Designing a nanobody against archaeal ribosomal protein uL5

The nanobody covers a surface of the archaeal large ribosomal subunit protein uL5 where small hydrophobic and polar side chains line a set of strands. Loops border them, and a helix presents a phenylalanine beside a glutamate.

Target sequence: MYIDEDEKEQVFFTEEQKEEVFKKWNSNPMLKPKISKVTVNMAVGASGERLSNAMAILESITGQLPVQCNAKKTIREFGIRKNEPIAAKVTLRGEKASKFLQKAFDVMDHKLKYSSFDKLGNVSFGIKEHIELPETEYDPNLGIFGMDISITVERPGARIKRRHIYQSKIHKNHALDRLESIIYFNTKYNIKIVEKYVVQYY

Starting binder: QVQLQESGGGLVEAGGSLRLSCLGSGLPSPLVAEGWFRQAPGKEREFVASINLAGDRINYADSVKGRFTISRDNAKNTVYLQMSSLKPEDTAVYYCAGLDMDLNRVWGQGTQVTVSS

Co-folded model of the target and the binder:
Amino acid sequence: MYIDEDEKEQVFFTEEQKEEVFKKWNSNPMLKPKISKVTVNMAVGASGERLSNAMAILESITGQLPVQCNAKKTIREFGIRKNEPIAAKVTLRGEKASKFLQKAFDVMDHKLKYSSFDKLGNVSFGIKEHIELPETEYDPNLGIFGMDISITVERPGARIKRRHIYQSKIHKNHALDRLESIIYFNTKYNIKIVEKYVVQYY
Amino acid sequence: QVQLQESGGGLVEAGGSLRLSCLGSGLPSPLVAEGWFRQAPGKEREFVASINLAGDRINYADSVKGRFTISRDNAKNTVYLQMSSLKPEDTAVYYCAGLDMDLNRVWGQGTQVTVSS
């Protein structure tokens, strides 16, 4: 509160738009969105012990064994070598995804930027330090890591989006868009859209 | 998307010092490494220094080794370039750069450093 003065919650939909969306969902349950998966990525920047620590932390905060991500190419200026492990990733589904998201949204104070939502209704945001998560203790032997959180949001029948031969895109009546996703997260997860995050303290 | 903002550039006499800062304000994509590049008029952009996210892997171009020091403050999401013993040859636009997890480069807008003789 006292650290920033320029945060404003914005209303990105009217009550009429909300009612239209609810009417749409009530008339056809196959149009109501659901969370398909949550992907959590931790950048490490180098191999070795720091990668091992990131994987241990990621498993601890998500309850699922992560996989390591290797560099696809060499970039000598930054000391990156092809096939060097540089990040850890985990893909969460079902209850594990829901439990993790509740923690992550608490860190965000249930506030996201409009830009966190893409055209298809997927959501992405970051957490600077894993110790911001509730029930997470700092361990000086493991260190501190940031993470990128991506939420894939789909309607039932999302298989059409991936492989349907007649449509390289989801049919318009079935397409999830940014507005519906905003309304979904607002109503189900109490997410509010803000134009600016609070002026950063670094 | 990650945004990098440089500051600290300006005019300084030969032999002087400047400290450049690169503030990362990008969410949600953490960078695995960051660094500094510079471009003098009529020349190609060249590497100056880099530092990984952990702060334990640092590289310098030979032309600045011993005079420039790169460091980072992860709590402030800031990377610094301390420049000392500046020479007119160091005159350039200095760019902060980073690598995201897919190894795509992210660039700042640049800050002018001018070293007068």

Nothing here is measured: structures and binding outcomes alike are computed. Numbering is sequential along each chain, without an antibody scheme.

Initially, binder Ala33, Phe37, Phe47, Ser50, Leu99 and Arg105 gather around the target's helical Glu77 and Phe78. Among the three binding loops, CDR1 reaches target Phe125 and Lys128, while CDR2 and CDR3 both touch target Ala43.

1. Problem: Where does P28Y+R57T stand against the starting design in predicted binding? Solution: About level, so the start is kept. In CDR1, Pro28 rests on target Phe125, whereas Tyr28 lies against target Gly126 and Asp148. In CDR2, Thr57 gives up arginine's salt bridge to target Glu84 and hydrogen bond to the Gly79 backbone. Either these changes matter little or they offset each other.

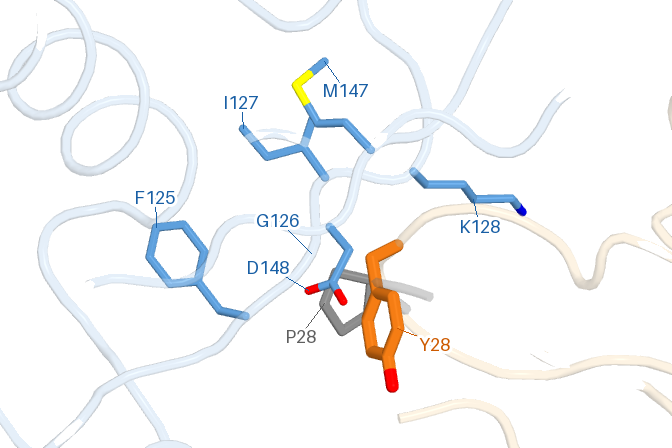
P28Y near target Phe125, Gly126 and Asp148, with the old binder laid onto the new pose, the old side chain gray, the new one orange and target residues blue. Each close-up shows one of several predicted models, with close polar atoms joined by dashes; the text follows the consensus of the predictions, so the two can differ.

2. Problem: Would P30R+M101V be expected to bind less well than the starting design? Solution: No, it is predicted to bind better, and both substitutions carry forward. Pro30 in CDR1 only grazes the target, while Arg30 lies against target Asp148 and hydrogen-bonds to it through its own backbone. In CDR3, Val101 keeps methionine's contacts with target Ala43 and Ala87 but no longer reaches Asn41. Either substitution could account for the gain.

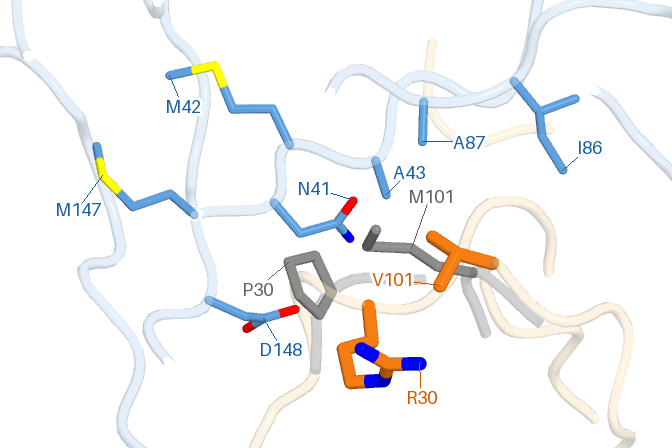
P30R+M101V with target Asn41, Ala43, Ala87 and Asp148.

3. Problem: Does A54L reduce predicted binding relative to the best design so far? Solution: No, predicted binding holds, and Ala54 stays. This CDR2 alanine skims target Val44 and Arg50, and the longer leucine settles against that arginine. The added contact apparently earns little.

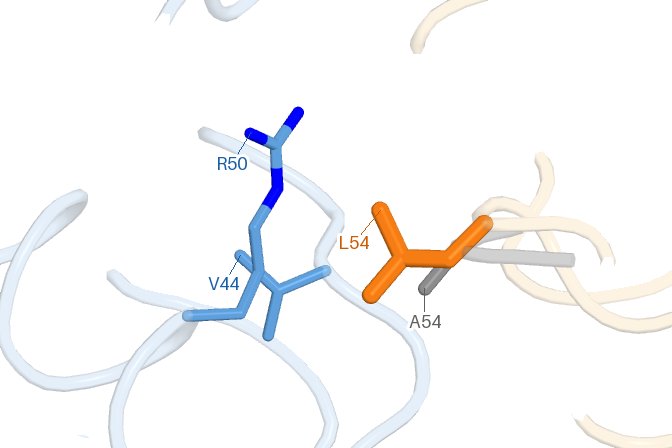
A54L beside target Val44 and Arg50.

4. Problem: Does V32A+V101T make a weaker predicted binder than the best design so far? Solution: A stronger one, in fact, as modelled, and both substitutions are kept. In CDR1, Ala32 withdraws from valine's contacts with target Ala43 and Ile86 and only brushes Gly45. Thr101 covers target Ala43 and Ala87 as valine does, with a similar shape but a polar hydroxyl. Binder Ser29 gains hydrogen bonding to target Asp148, while binder Arg30 loses its packing there. CDR1 may be settling differently, though neither substitution is isolated.

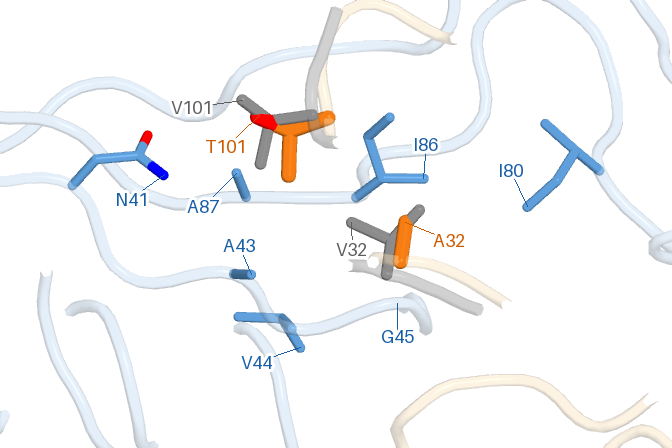
V32A+V101T among target Ala43, Gly45, Ile86 and Ala87.

5. Problem: Does T101I turn the best design so far into a better or a worse predicted binder? Solution: A worse one, by prediction, so Thr101 stays. Isoleucine retains the contacts with target Ala43 and Ala87 and extends to Asn41, as the original methionine does. Pressing extra hydrocarbon against that polar amide may be unfavorable.

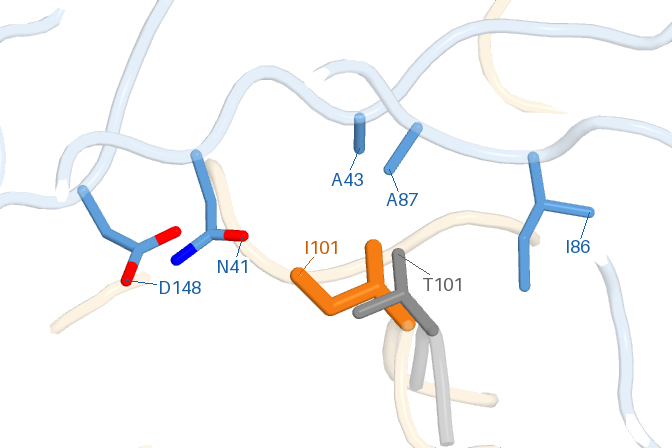
T101I facing target Asn41, Ala43 and Ala87.

6. Problem: Where does A97E stand against the best design so far in computed binding? Solution: Roughly level, and Ala97 is retained. At the base of CDR3, alanine scarcely reaches target Phe78, whereas glutamate lies against it. The cost of placing a charge by a hydrophobic ring may cancel the benefit of closer packing.

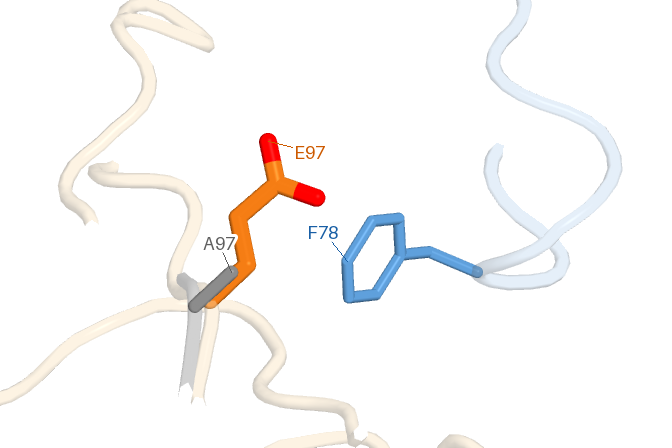
A97E next to target Phe78.

7. Problem: Would L53K be expected to bind less well than the best design so far? Solution: No, it is predicted to bind better, and Lys53 is adopted. Like leucine, this CDR2 lysine rests on target Ala43 and Val44, but its backbone also hydrogen-bonds to that of Val44. In CDR1, Arg30 gains packing and a salt bridge with target Asp148, and Ser29 moves its hydrogen bonding from that aspartate to the target Met147 backbone. Lysine itself forms no salt bridge, so the benefit may come from how the loops sit.

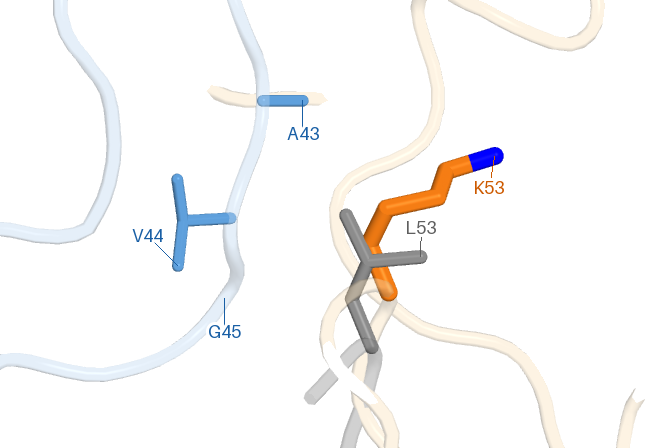
L53K against target Ala43, Val44 and Gly45.

8. Problem: Does L27R+R57K reduce predicted binding relative to the best design so far? Solution: No, modelled binding holds, and neither substitution is kept. Leu27 in CDR1 leans on target Ser124 and Phe125; Arg27 hydrogen-bonds to target Ser124 and Ser150 and pairs with Asp148. Lys57 preserves the salt bridge to target Glu84 while avoiding arginine's closeness to the like-charged target Arg81. These contacts look favorable and do not explain the lack of gain.

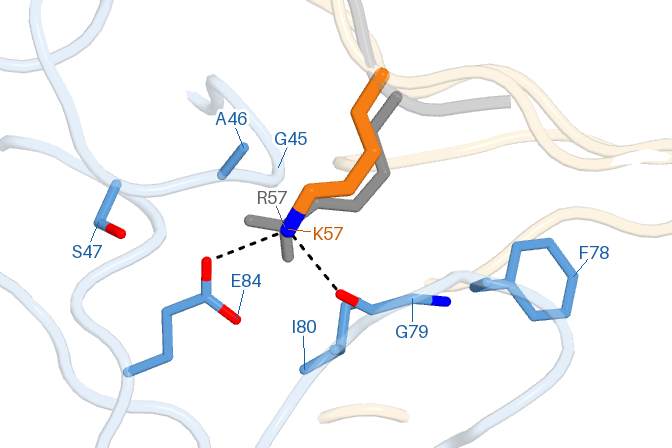
R57K with target Ala46, Gly79 and Glu84.

9. Problem: Does E34M+K53L make a weaker predicted binder than the best design so far? Solution: Yes, far weaker as computed, and the variant is dropped. Position 34 in CDR1 hardly meets target Phe78 as either glutamate or methionine. Restoring Leu53 removes its backbone hydrogen bond with target Val44, and binder Arg30 loses its salt bridge to target Asp148. This reversal of variant 7 probably contributes, although E34M may add a cost that the contacts do not reveal.

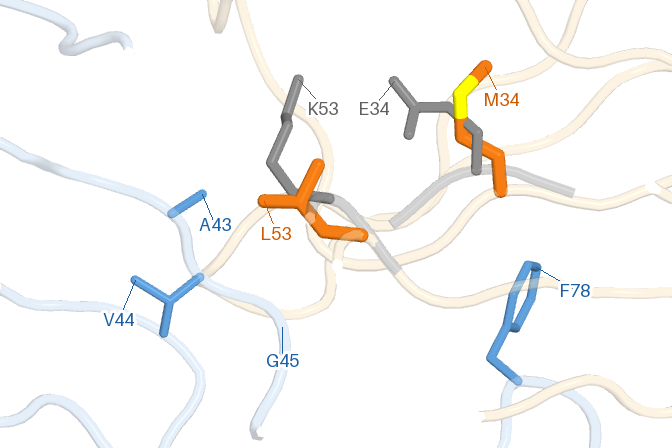
E34M+K53L with target Ala43, Val44, Gly45 and Phe78.

10. Problem: Does T101S+R105S turn the best design so far into a better or a worse predicted binder? Solution: Neither; predicted binding stays comparable, and the variant is set aside. Ser101 exchanges threonine's packing on target Ala43 and Ala87 for a hydrogen bond to Asn41. Also in CDR3, Ser105 loses arginine's salt bridge to target Glu77 and finds no lasting partner. That bridge seems dispensable, unless Ser101 compensates.

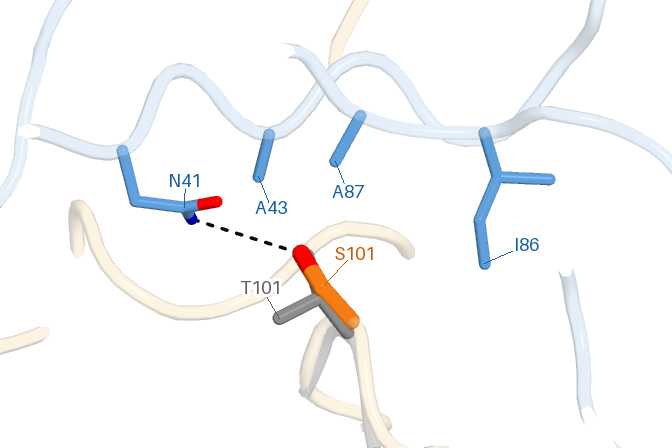
T101S near target Asn41, Ala43 and Ala87.

11. Problem: Where does G35W+A54Y stand against the best design so far in predicted binding? Solution: Far behind, and both substitutions are discarded. Beforehand, Gly35 in CDR1 sits at the edge of target Phe78, while Ala54 touches target Arg50 and shares a backbone hydrogen bond with Val44. The variant docks differently, with Trp35 on target Phe22 and Tyr54 on target Asn190. Since position 54 tolerates leucine, crowding by tryptophan is a plausible cause, but tyrosine cannot be cleared.

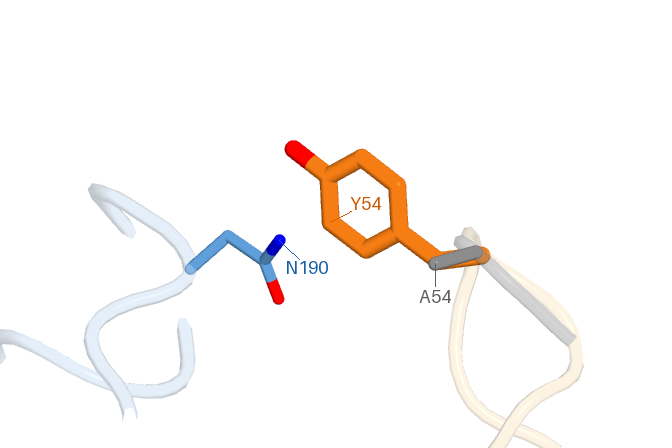
A54Y beside target Asn190, with the old binder superimposed on the new pose.

12. Problem: Would S29L be expected to bind less well than the best design so far? Solution: No, it is predicted to bind about as well, and Ser29 remains. Leucine cannot make serine's hydrogen bond to the target Met147 backbone, but spreads across target Gly126, Ile127, Gly146 and Met147. Broader packing appears to make up for the polar contact.

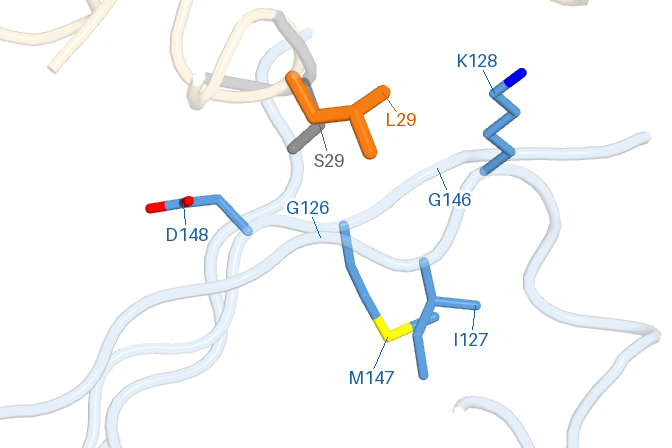
S29L among target Gly126, Ile127, Gly146 and Met147.

13. Problem: Does S50K+L99I reduce predicted binding relative to the best design so far? Solution: Yes, predicted binding falls sharply, and neither substitution carries forward. In CDR2, Ser50 hydrogen-bonds to the backbone of target Glu77, whereas Lys50 bonds to that of Phe78. Binder Asn52 also loses its hydrogen bond to target Val44. In CDR3, Ile99 keeps leucine's contacts with target Ile75 and Phe78. A long, charged lysine may displace CDR2, though isoleucine's different branching could also matter.

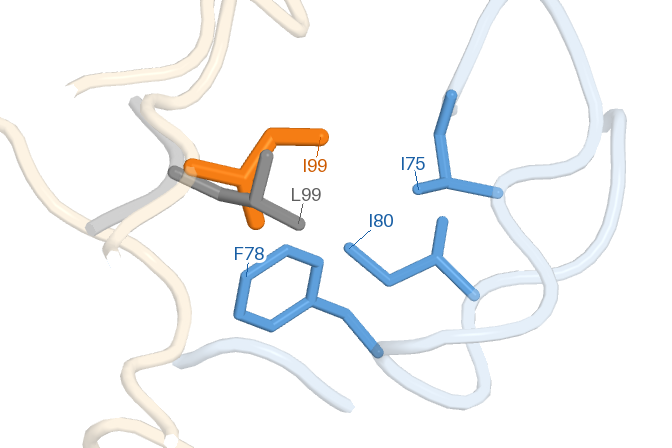
L99I against target Ile75, Phe78 and Ile80.

14. Problem: Does L27M+D102G make a weaker predicted binder than the best design so far? Solution: Not weaker, just about equivalent as modelled, so the design is unchanged. Met27 keeps leucine's contacts with target Ser124 and Phe125 and adds Asp148. In CDR3, Asp102 only brushes target Lys72, so Gly102, which has no persistent contact, probably gives up little.

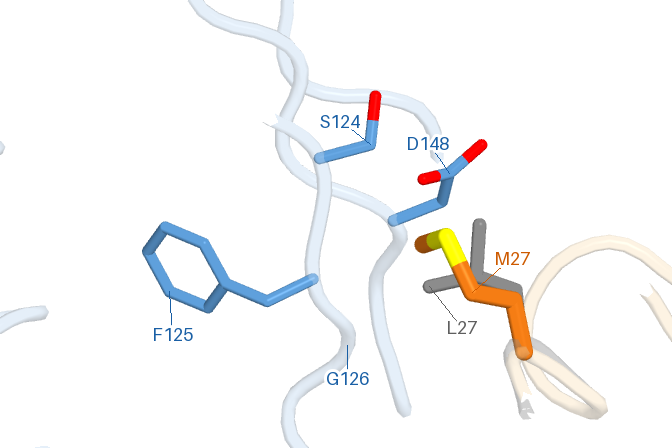
L27M with target Ser124, Phe125 and Asp148.

15. Problem: Does N52S turn the best design so far into a better or a worse predicted binder? Solution: Neither; computed binding is comparable, and Asn52 stays. Serine at this CDR2 position still lies against target Gly45 but lacks asparagine's hydrogen bond to the Val44 backbone. That bond appears inessential, so its loss alone is unlikely to explain variant 13.

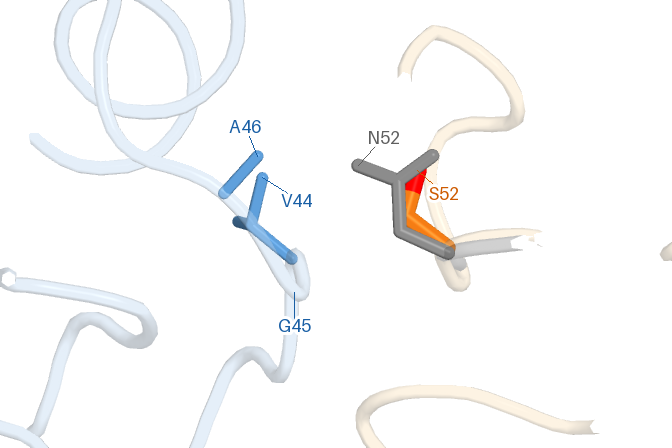
N52S beside target Val44, Gly45 and Ala46.

16. Problem: Where does P28Y alone stand against the best design so far in predicted binding? Solution: About level, and Pro28 is retained. In this background neither proline nor tyrosine keeps hold of the target. Binder Ser29 loses its hydrogen bond to the target Met147 backbone, apparently at little cost.

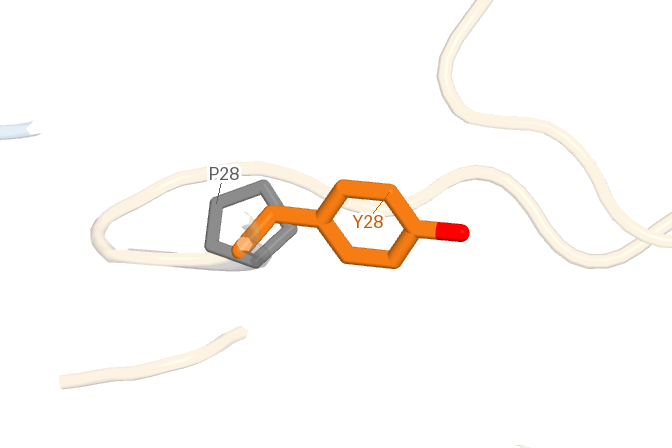
P28Y, with no target residue near enough to draw.

17. Problem: Would N52Q+T101V be expected to bind less well than the best design so far? Solution: Yes, it is predicted to bind far less well and is rejected. The longer Gln52 leaves the target Val44 backbone to hydrogen-bond with those of Ala46, Phe78 and Gly79. Binder Lys53 loses both its packing on target Ala43 and its backbone bond with Val44. Val101 covers the same alanines as threonine and is tolerated in variant 2, which points toward glutamine shifting CDR2, without isolating it.

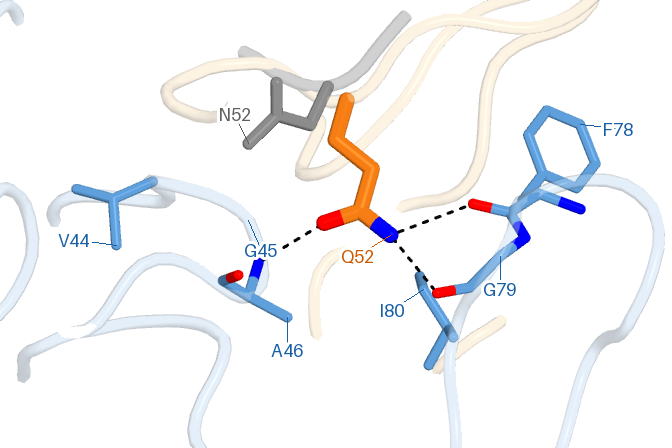
N52Q among target Val44, Ala46, Phe78 and Gly79.

The best design overall is variant 7, carrying P30R+V32A+L53K+M101T relative to the start. It is predicted to bind far better than the starting design, and its interface is modelled with confidence.

Final binder: QVQLQESGGGLVEAGGSLRLSCLGSGLPSRLAAEGWFRQAPGKEREFVASINKAGDRINYADSVKGRFTISRDNAKNTVYLQMSSLKPEDTAVYYCAGLDTDLNRVWGQGTQVTVSS

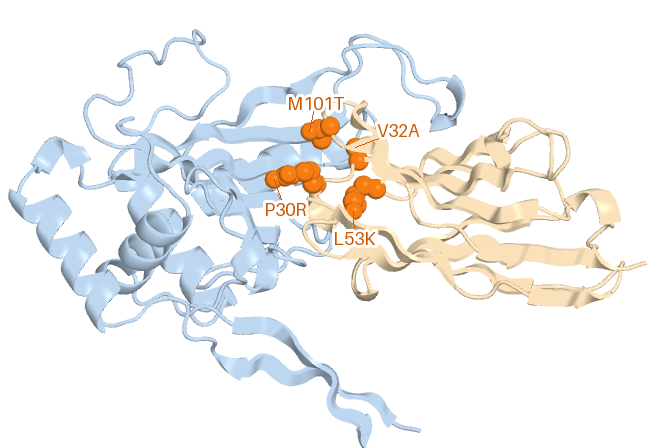
The whole final complex, with the target pale blue, the binder pale orange and side chains that differ from the start as orange spheres.

The predictions favor a binder that surrounds target Glu77 and Phe78 with aromatic Phe37 and Phe47, aliphatic Leu99 and small Ala33 and Ser50, although none of these is tested alone. In CDR2 they favor Lys53 over leucine, with the loop backbone bonded to target Val44, and asparagine or serine at 52. In CDR1 they favor a combination including small Ala32 and positive Arg30, which pairs with target Asp148. Binder position 101, over target Ala43 and Ala87, suits a compact side chain such as threonine.

Binder positions 27, 28, 29, 57, 97, 102 and 105 accept the substitutions tried, some only in pairs, with little predicted change, as 54 does leucine. The predictions disfavor isoleucine at 101 and, far more strongly, the pairs E34M+K53L, G35W+A54Y, S50K+L99I and N52Q+T101V. The likely lesson is to avoid added bulk at binder positions 35, 50 and 52, and any change that draws the CDR2 backbone away from target Val44.